# Substitutions in a minibinder against 4-hydroxybenzoyl-CoA thioesterase

The starting design was an 81-residue minibinder directed at 4-hydroxybenzoyl-CoA thioesterase from Methylacidimicrobium. All structures here were modelled, and every effect on binding was a computational judgement, not a measurement.

Target: MIDLPPEPRIRTRVKVFYFDTDAAGVVHNVAYLRLVEVGRSELAEKLGWSLAEMGKSGIVPVLARTEIDYRKPARLGEALLIESSLTRLERVRFVIETSIRKEDEYETLVYCRQTLVTIRISDGRPQAVPESWVRAYPHLRAVRNDSKTKSDS

Starting design: GIPLTKLRLTFVETGEEIVVRVPTSDYEEFAAEVADEGPANFVVLVINDPDYDLDLVYNKFNGKYYAAAGNESFEVTVEKL

Co-folded model of the target and the binder:
């Protein structure tokens, strides 16, 4: 069993390259989704859900919803810091929140929240989120009454 | 004072049936997402019925519903009562 980190978070450093930009050197809005996926993939590996684990179990996360805010642009040649966090656990669903900023700045350029469902590839059946995550991060579980009775804050 | 909707879930493998109660607004959101041609490929309804602790999941790729309880999931059919 892999010892999980105290906080389910990772910081991933990337540089903006030509293939993510338009002719003016500004990052395309869709390119930010690729960057978000890089951070999410690095986080998943840190949390013990490597490609090898997916292949062994046949269980994978599948993206169900993306919510993304484009606040300020990034440009060709800039170094970015991607912070990806597991912020919510449900029975078969979990949430990853991602912020992207320039490496030397605190201002968020792009914020993203993604909802993923845990699926067995062979037949599309939903599966429980990893038990190790539930044990390590019980505070991320929705409280029973919380999931029934609360509207958005 | 929240209106409730009853759903009959029939387990495909065994024929067993259960009836669960959910807030009508939750069911209506779930049903609308199931019918939507949009990008969401899986739709989840959390069921916190006093007698049952499970999630209902619709997979748009294969058109099937599943009841997920504990670490298991089971194919079901769904009927609004």
């Amino acid at each position: 069993m892999i010892d999980l980190p105290p906080e389910p978070r990772i910081r991933t450093r990337v540089k903006v390259f030509y293939f993510d930009t338009d002719a003016a050197g500004v990052v395309h809005n869709v390119a930010y989704l690729r960057l978000v996926e890089v951070g999410r993939s690095e986080l998943a590996e840190k949390l013990g859900w490597s490609l090898a684990e997916m292949g062994k179990s046949g269980i994978v996360p599948v993206l169900a919803r993306t919510e993304i805010d484009y606040r300020k642009p990034a440009r060709l040649g800039e170094a970015l810091l991607i912070e990806s966090s597991l912020t919510r656990l449900e029975r078969v669903r979990f949430v990853i929140e991602t912020s992207i900023r320039k490496e030397d700045e605190y201002e968020t350029l792009v914020y993203c929240r993604q909802t993923l469902v845990t699926i067995r590839i062979s037949d599309g059946r939903p599966q429980a989120v990893p038990e190790s995550w539930v044990r390590a991060y019980p505070h991320l579980r929705a409280v029973r009454n919380d999931s029934k009775t609360k509207s958005d804050s | 004072g929240i209106p409730l909707t009853k759903l009959r879930l029939t387990f495909v493998e065994t024929g067993e049936e259960i009836v669960v109660r959910v807030p009508t607004s939750d069911y209506e959101e779930f049903a609308a997402e199931v019918a939507d041609e949009g990008p969401a490929n899986f739709v989840v309804l959390v069921i916190n019925d006093p007698d049952y602790d499970l999630d209902l999941v619709y997979n748009k790729f294969n058109g099937k519903y599943y009841a997920a309880a504990g670490n298991e999931s089971f194919e079901v059919t769904v009927e609004k009562l």

The binder presented its strands to the target. Its Phe42 rested on a hydrophobic patch of target Val62, Val117 and Ile119, and its Val44 lay against target Arg93. Binder Asp53 and Asp55 formed salt bridges with target Arg91, while binder Val57, Asn59, Asn62, Tyr66 and Ser73 held the target loop from Asp123 to Pro126.

Each variant was built on and compared with the baseline, the best design up to that point. All substitutions were in the binder.

## N48V + L54F + N71A + E75M

N48V + L54F + N71A + E75M was predicted to be harmful. All four positions only grazed the target, before and after. Hydrophobic side chains may have been a poor match for the nearby target arginines, but the contacts gave no clear explanation.

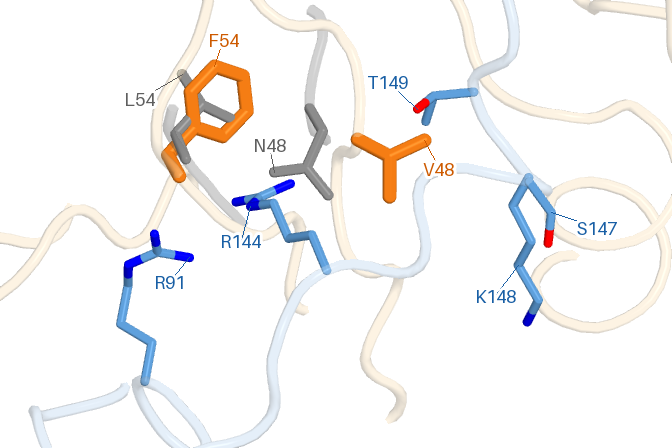
N48V and L54F near target Arg91 and Arg144, with old side chains in gray, new ones in orange and target residues in blue. Here and below, any dashes link polar atoms that lie close in one sampled model; a bond that most other predictions lack is treated as absent in the text.

## N48M + L54E + Y66P + N71D

N48M + L54E + Y66P + N71D was predicted to diminish binding sharply, and the complex could not be placed reliably. Tyr66 had hydrogen-bonded to the backbone of target Asp123 and covered target Arg125 and Pro126. Proline lacks that reach and disrupts strands, making it the likeliest culprit.

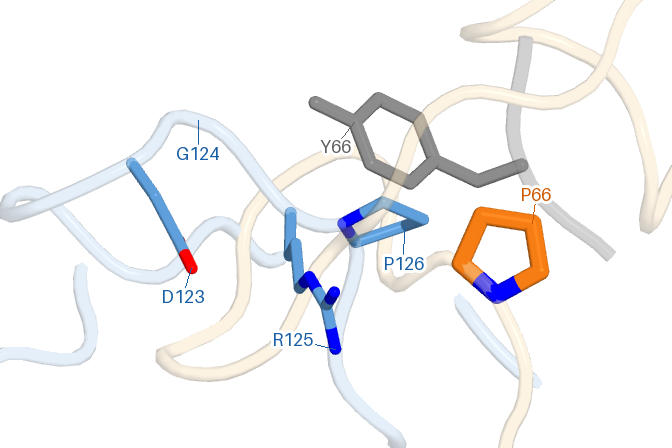
Y66P by target Asp123 to Pro126, with the variant laid onto the baseline pose.

## V44A + V57T + A69G

The prediction for V44A + V57T + A69G was strongly harmful, with no dependable pose. The valines had leaned on target Arg93 and Pro126, respectively. Shrinking one and making the other polar plausibly weakened that packing, and glycine may have loosened its strand.

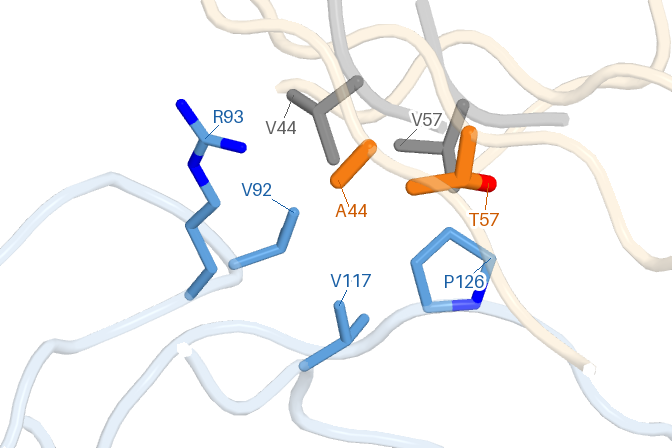
V44A and V57T with target Val92, Arg93, Val117 and Pro126.

## F42M + Y66L

F42M + Y66L was predicted to diminish binding and left the pose uncertain. It removed aromatic rings from both the target's hydrophobic patch and its Asp123 loop. Leucine could not supply a tyrosine's side-chain hydrogen bond, though the two effects were not separable.

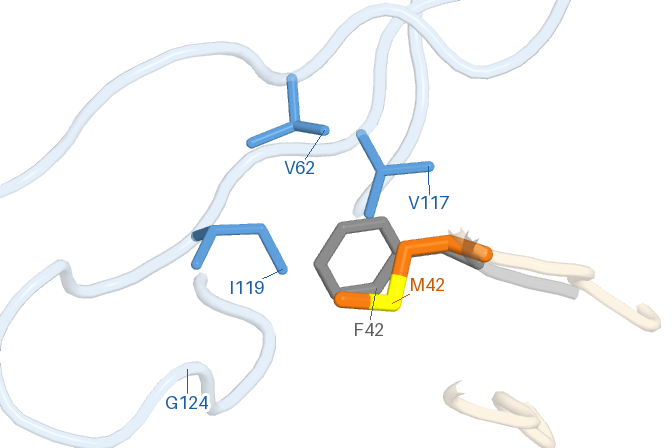
F42M near target Val62, Val117 and Ile119.

## E33P + F42H + V44I + D55S

E33P + F42H + V44I + D55S came out as harmless in the prediction, although the pose shifted. His42 made no lasting contact, and Ile44 took over the target's hydrophobic patch. Both salt bridges to target Arg91 disappeared, but Ser55 hydrogen-bonded to it, and binder Val46 gained contacts with target Val92 and Arg93. These gains apparently offset the losses, and the baseline stayed.

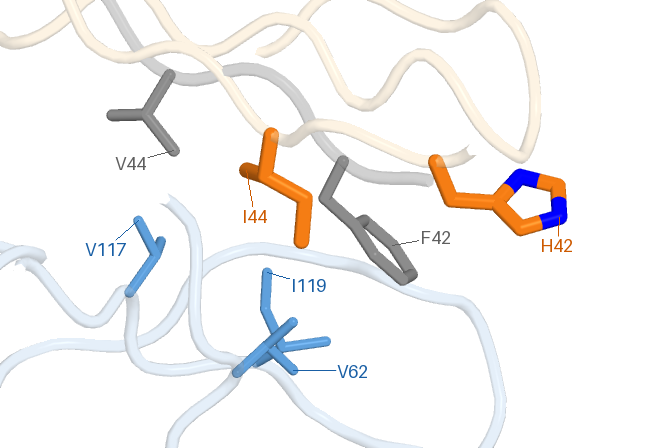
V44I and F42H at target Val62, Val117 and Ile119, with the old binder laid onto the new pose.

## D53N + D55F + V57A + N71L

D53N + D55F + V57A + N71L was predicted to be very harmful. No reliable pose emerged. Both carboxylates that had paired with target Arg91 were gone, and Ala57 offered less surface to target Pro126, so charge pairing and packing probably suffered together.

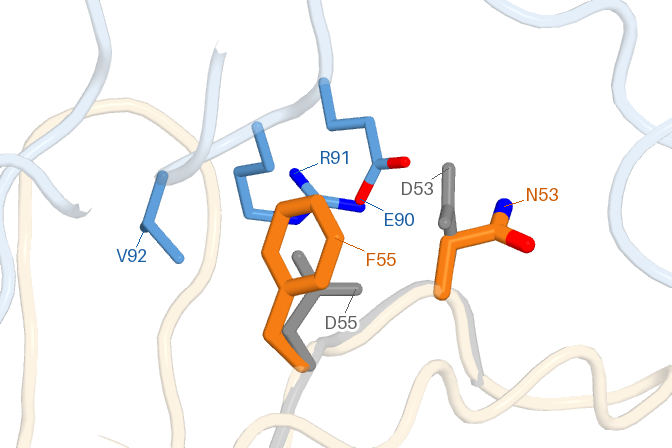
D55F and D53N near target Glu90, Arg91 and Val92, with the variant laid onto the baseline pose.

## G1S + N48D + Y65F

G1S + N48D + Y65F left predicted binding essentially unchanged and was not kept. Positions 1 and 65 had no persistent target contact, and position 48 merely traded a brush with target Arg144 for one with target Lys148.

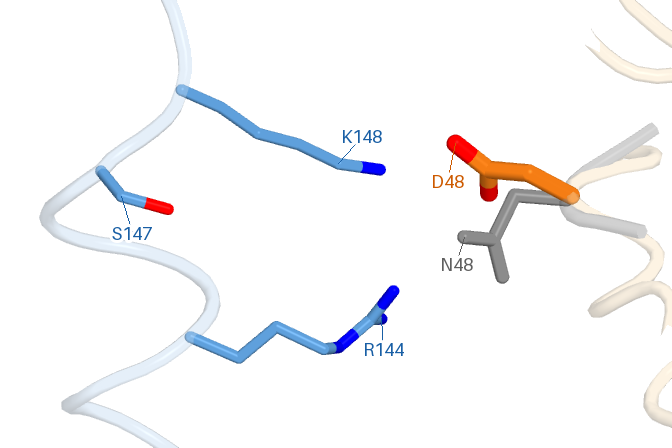
N48D near target Arg144 and Lys148.

## V44D + A69W

Predicted binding fell steeply with V44D + A69W, and the pose became unreliable. Asp44 might have seemed a partner for target Arg93, but it put a charge where valine had provided nonpolar packing. Tryptophan may also have crowded a position that had only skimmed target Arg91.

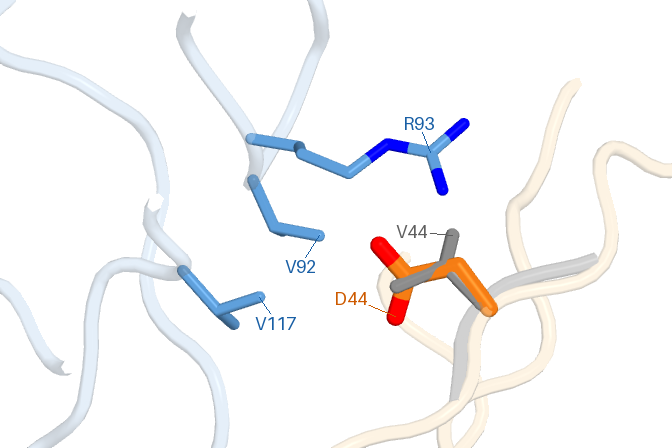
V44D by target Val92, Arg93 and Val117, with the variant laid onto the baseline pose.

## A68Q + G70Y + S73V + E75W

A68Q + G70Y + S73V + E75W was predicted to be severely harmful, with no trustworthy placement. Ser73 had hydrogen-bonded to target Arg125 and Pro126, and valine has no hydroxyl to offer. Ala68 had made a backbone hydrogen bond to target Arg91, which the added bulk may have disturbed.

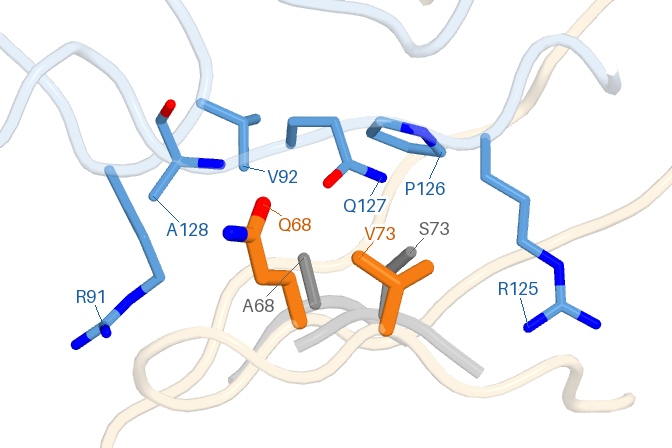
S73V and A68Q with target Arg91, Val92 and Arg125 to Ala128.

## V57D + N71F

V57D + N71F was predicted to diminish binding greatly, and the binder's position was left in doubt. Asn71 had only brushed target Ala128, whereas Val57 had rested on target Pro126. A carboxylate against that nonpolar ring was the more plausible problem.

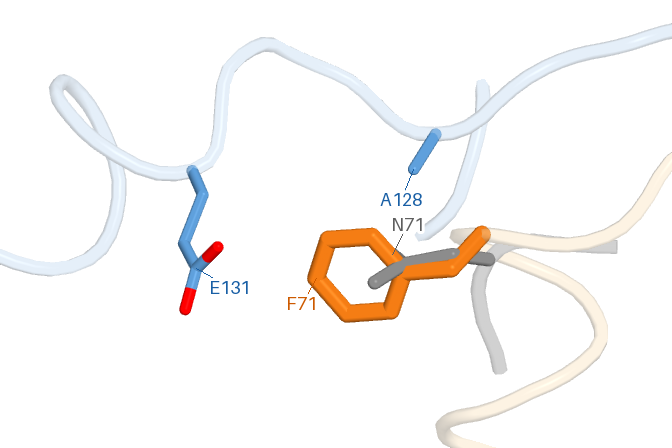
N71F near target Ala128 and Glu131.

## N41Q + F42A

N41Q + F42A was predicted to boost binding and became the baseline. Asn41 had made no regular contact, but Gln41 lay on target Val62 and made backbone and side-chain hydrogen bonds to the backbone of target Leu63. Ala42 retained only target Val117 from the patch. Meanwhile, binder Ala40, Val44 and Tyr66 gained packing on target Ala64, Val117 and Gly124, respectively. Removing the ring may have let the backbones approach, though neither substitution was tested alone.

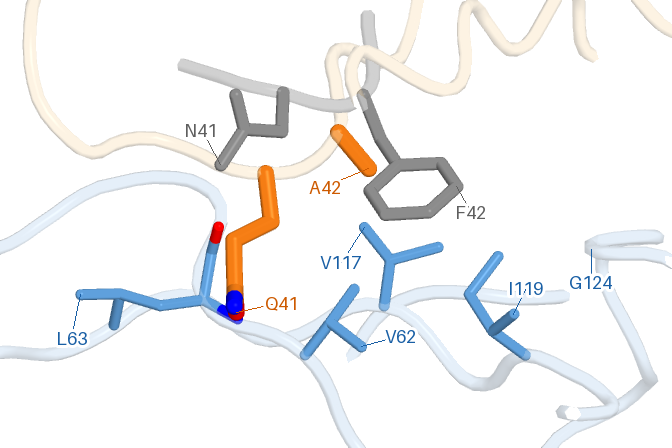
F42A and N41Q with target Val62, Leu63, Val117 and Ile119.

## D53F + L54A

D53F + L54A was harmful to predicted binding. In this baseline, Asp53 formed salt bridges with target Arg91 and Arg144, and Phe53 hardly reached either. Ala54 gained a backbone hydrogen bond to target Arg144, and binder Asp55 met target Val92, but these apparently did not compensate.

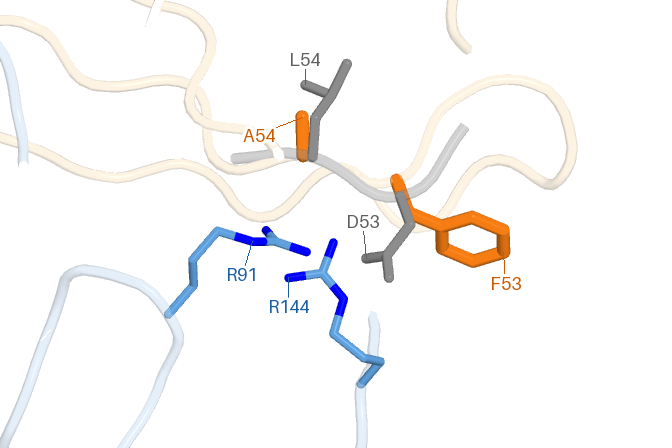
D53F and L54A beside target Arg91 and Arg144.

## A40M + N48W + L54D

A40M + N48W + L54D was predicted to diminish binding substantially. Met40 kept alanine's contact with target Ala64, and Asp54, like leucine, only grazed target Arg91. Trp48 went beyond asparagine's light touch to pack against target Asn145 and Lys148, and further contacts appeared elsewhere. The contacts did not account for the decline.

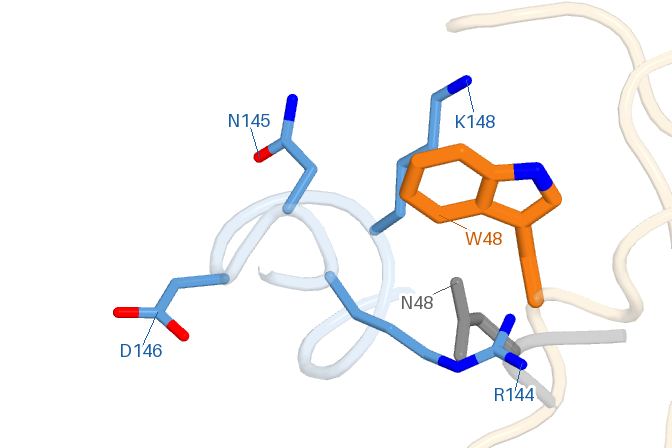
N48W near target Arg144, Asn145 and Lys148.

## N48S + A69L + G70K

N48S + A69L + G70K was predicted to be harmless but brought no gain, so the baseline stood. Position 48 moved from the fringe of target Arg144 and Asn145 onto target Asp146. Leu69 and Lys70 remained as marginal to the interface as their predecessors.

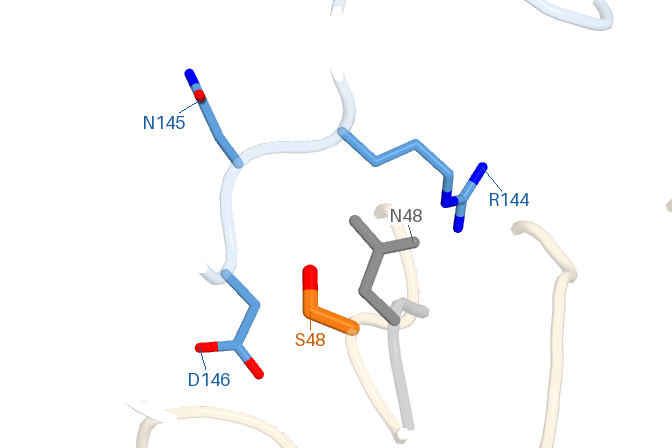
N48S near target Arg144, Asn145 and Asp146.

## P3E + P39D + A68F

P3E + P39D + A68F was predicted to be helpful and was carried forward. In the baseline, Ala68 only skimmed target Arg91, Val92 and Pro126, whereas Phe68 packed against all three plus target Gln127 and Ala128. Glu3 stayed out of contact and Asp39 just reached target Leu63. The ring filling space between two target segments was therefore the likeliest, though unisolated, source of the gain.

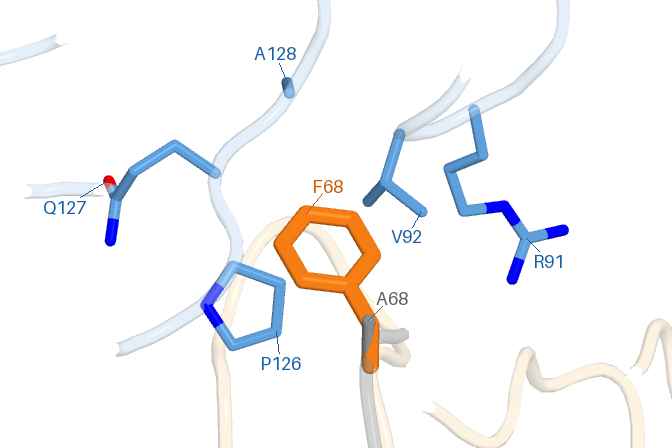
A68F among target Arg91, Val92, Pro126, Gln127 and Ala128.

## E33I + Q41Y + V44A

For E33I + Q41Y + V44A, the predicted effect was markedly harmful. Ile33 lost glutamate's salt bridge to target Arg65. Tyr41 packed on target Val62, Ala64 and Val117 but gave up the hydrogen bonds to target Leu63. Ala44 lost valine's hold on target Val92, Arg93 and Val117, and binder Tyr66 lost its bond to target Asp123. The new aromatic packing seemingly could not replace so many anchors.

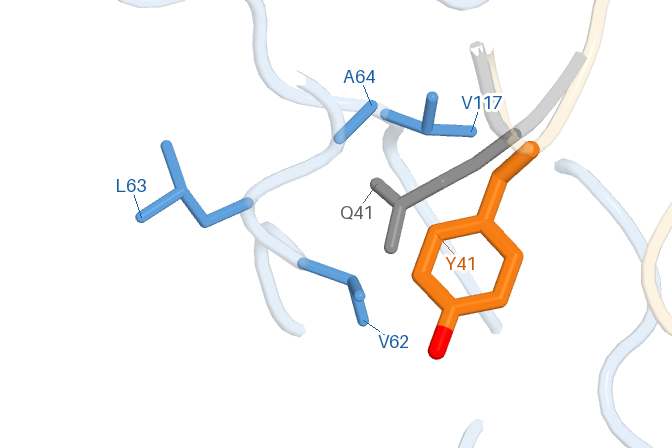
Q41Y with target Val62, Leu63, Ala64 and Val117, with the old binder laid onto the new pose.

## E33D + P50E + Y65F + F74D

E33D + P50E + Y65F + F74D boosted predicted binding and was adopted. Asp33 lost the salt bridge to target Arg65, positions 50 and 65 stayed out of contact, and position 74 still only grazed target Arg125. Packing on target Val92 passed from binder Val44 to Asp55. The contacts did not explain the gain, although extra negative charge may have suited this arginine-rich surface.

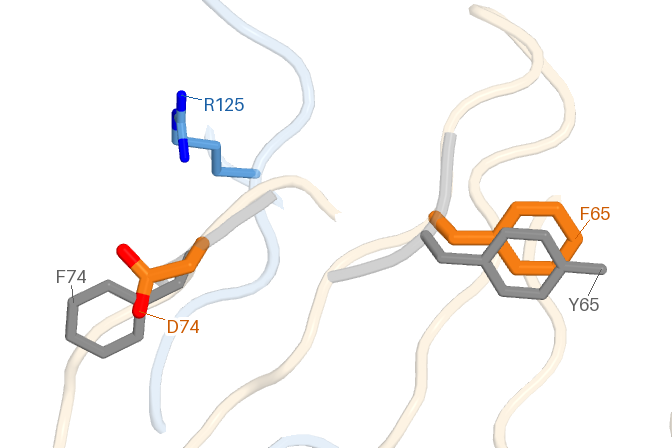
F74D and Y65F near target Arg125.

## The final design

The best design combined N41Q + F42A, P3E + P39D + A68F and E33D + P50E + Y65F + F74D. It was predicted to bind far better than the start, with a confidently modelled interface.

Final design: GIELTKLRLTFVETGEEIVVRVPTSDYEEFAADVADEGDAQAVVLVINDEDYDLDLVYNKFNGKFYAFAGNESDEVTVEKL

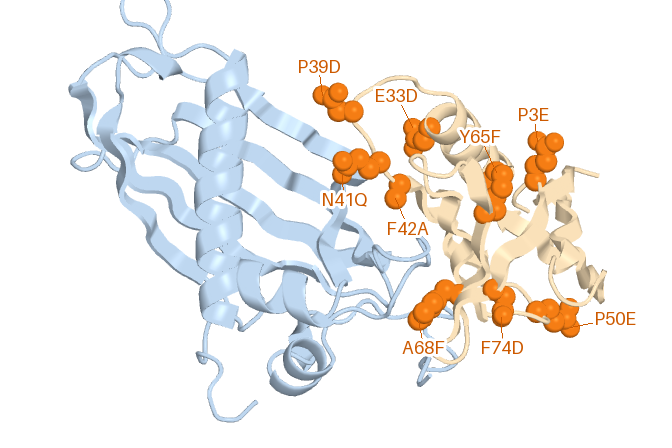
The final complex, with the target in pale blue, the binder in pale orange and side chains that differ from the start as orange spheres.

## What this target wants

At target Val62 to Ala64, the predictions favored binder Gln41 hydrogen-bonding to the Leu63 backbone, flanked by small Ala40 and Ala42. Beside them, binder position 44 did best with a branched hydrophobic side chain, valine in the final design, against target Arg93 and Val117.

Around the target's Asp123 to Ala128 loop, they favored binder Phe68 bridging to target Arg91 and Val92, nonpolar Val57 on target Pro126, and Asn59, Tyr66 and Ser73 hydrogen-bonding to the loop's backbone. Acidic binder residues suited the arginines: Asp53 and Asp55 paired with target Arg91 and Arg144, and Glu29 with target Arg65.

The predictions disfavored variants that put alanine or aspartate at binder position 44, replaced Val57, Tyr66 or Ser73, or removed the charge at 53. Added bulk at the interface's edge was no dependable route to better predicted binding. Because every variant combined substitutions, these preferences remained inferences.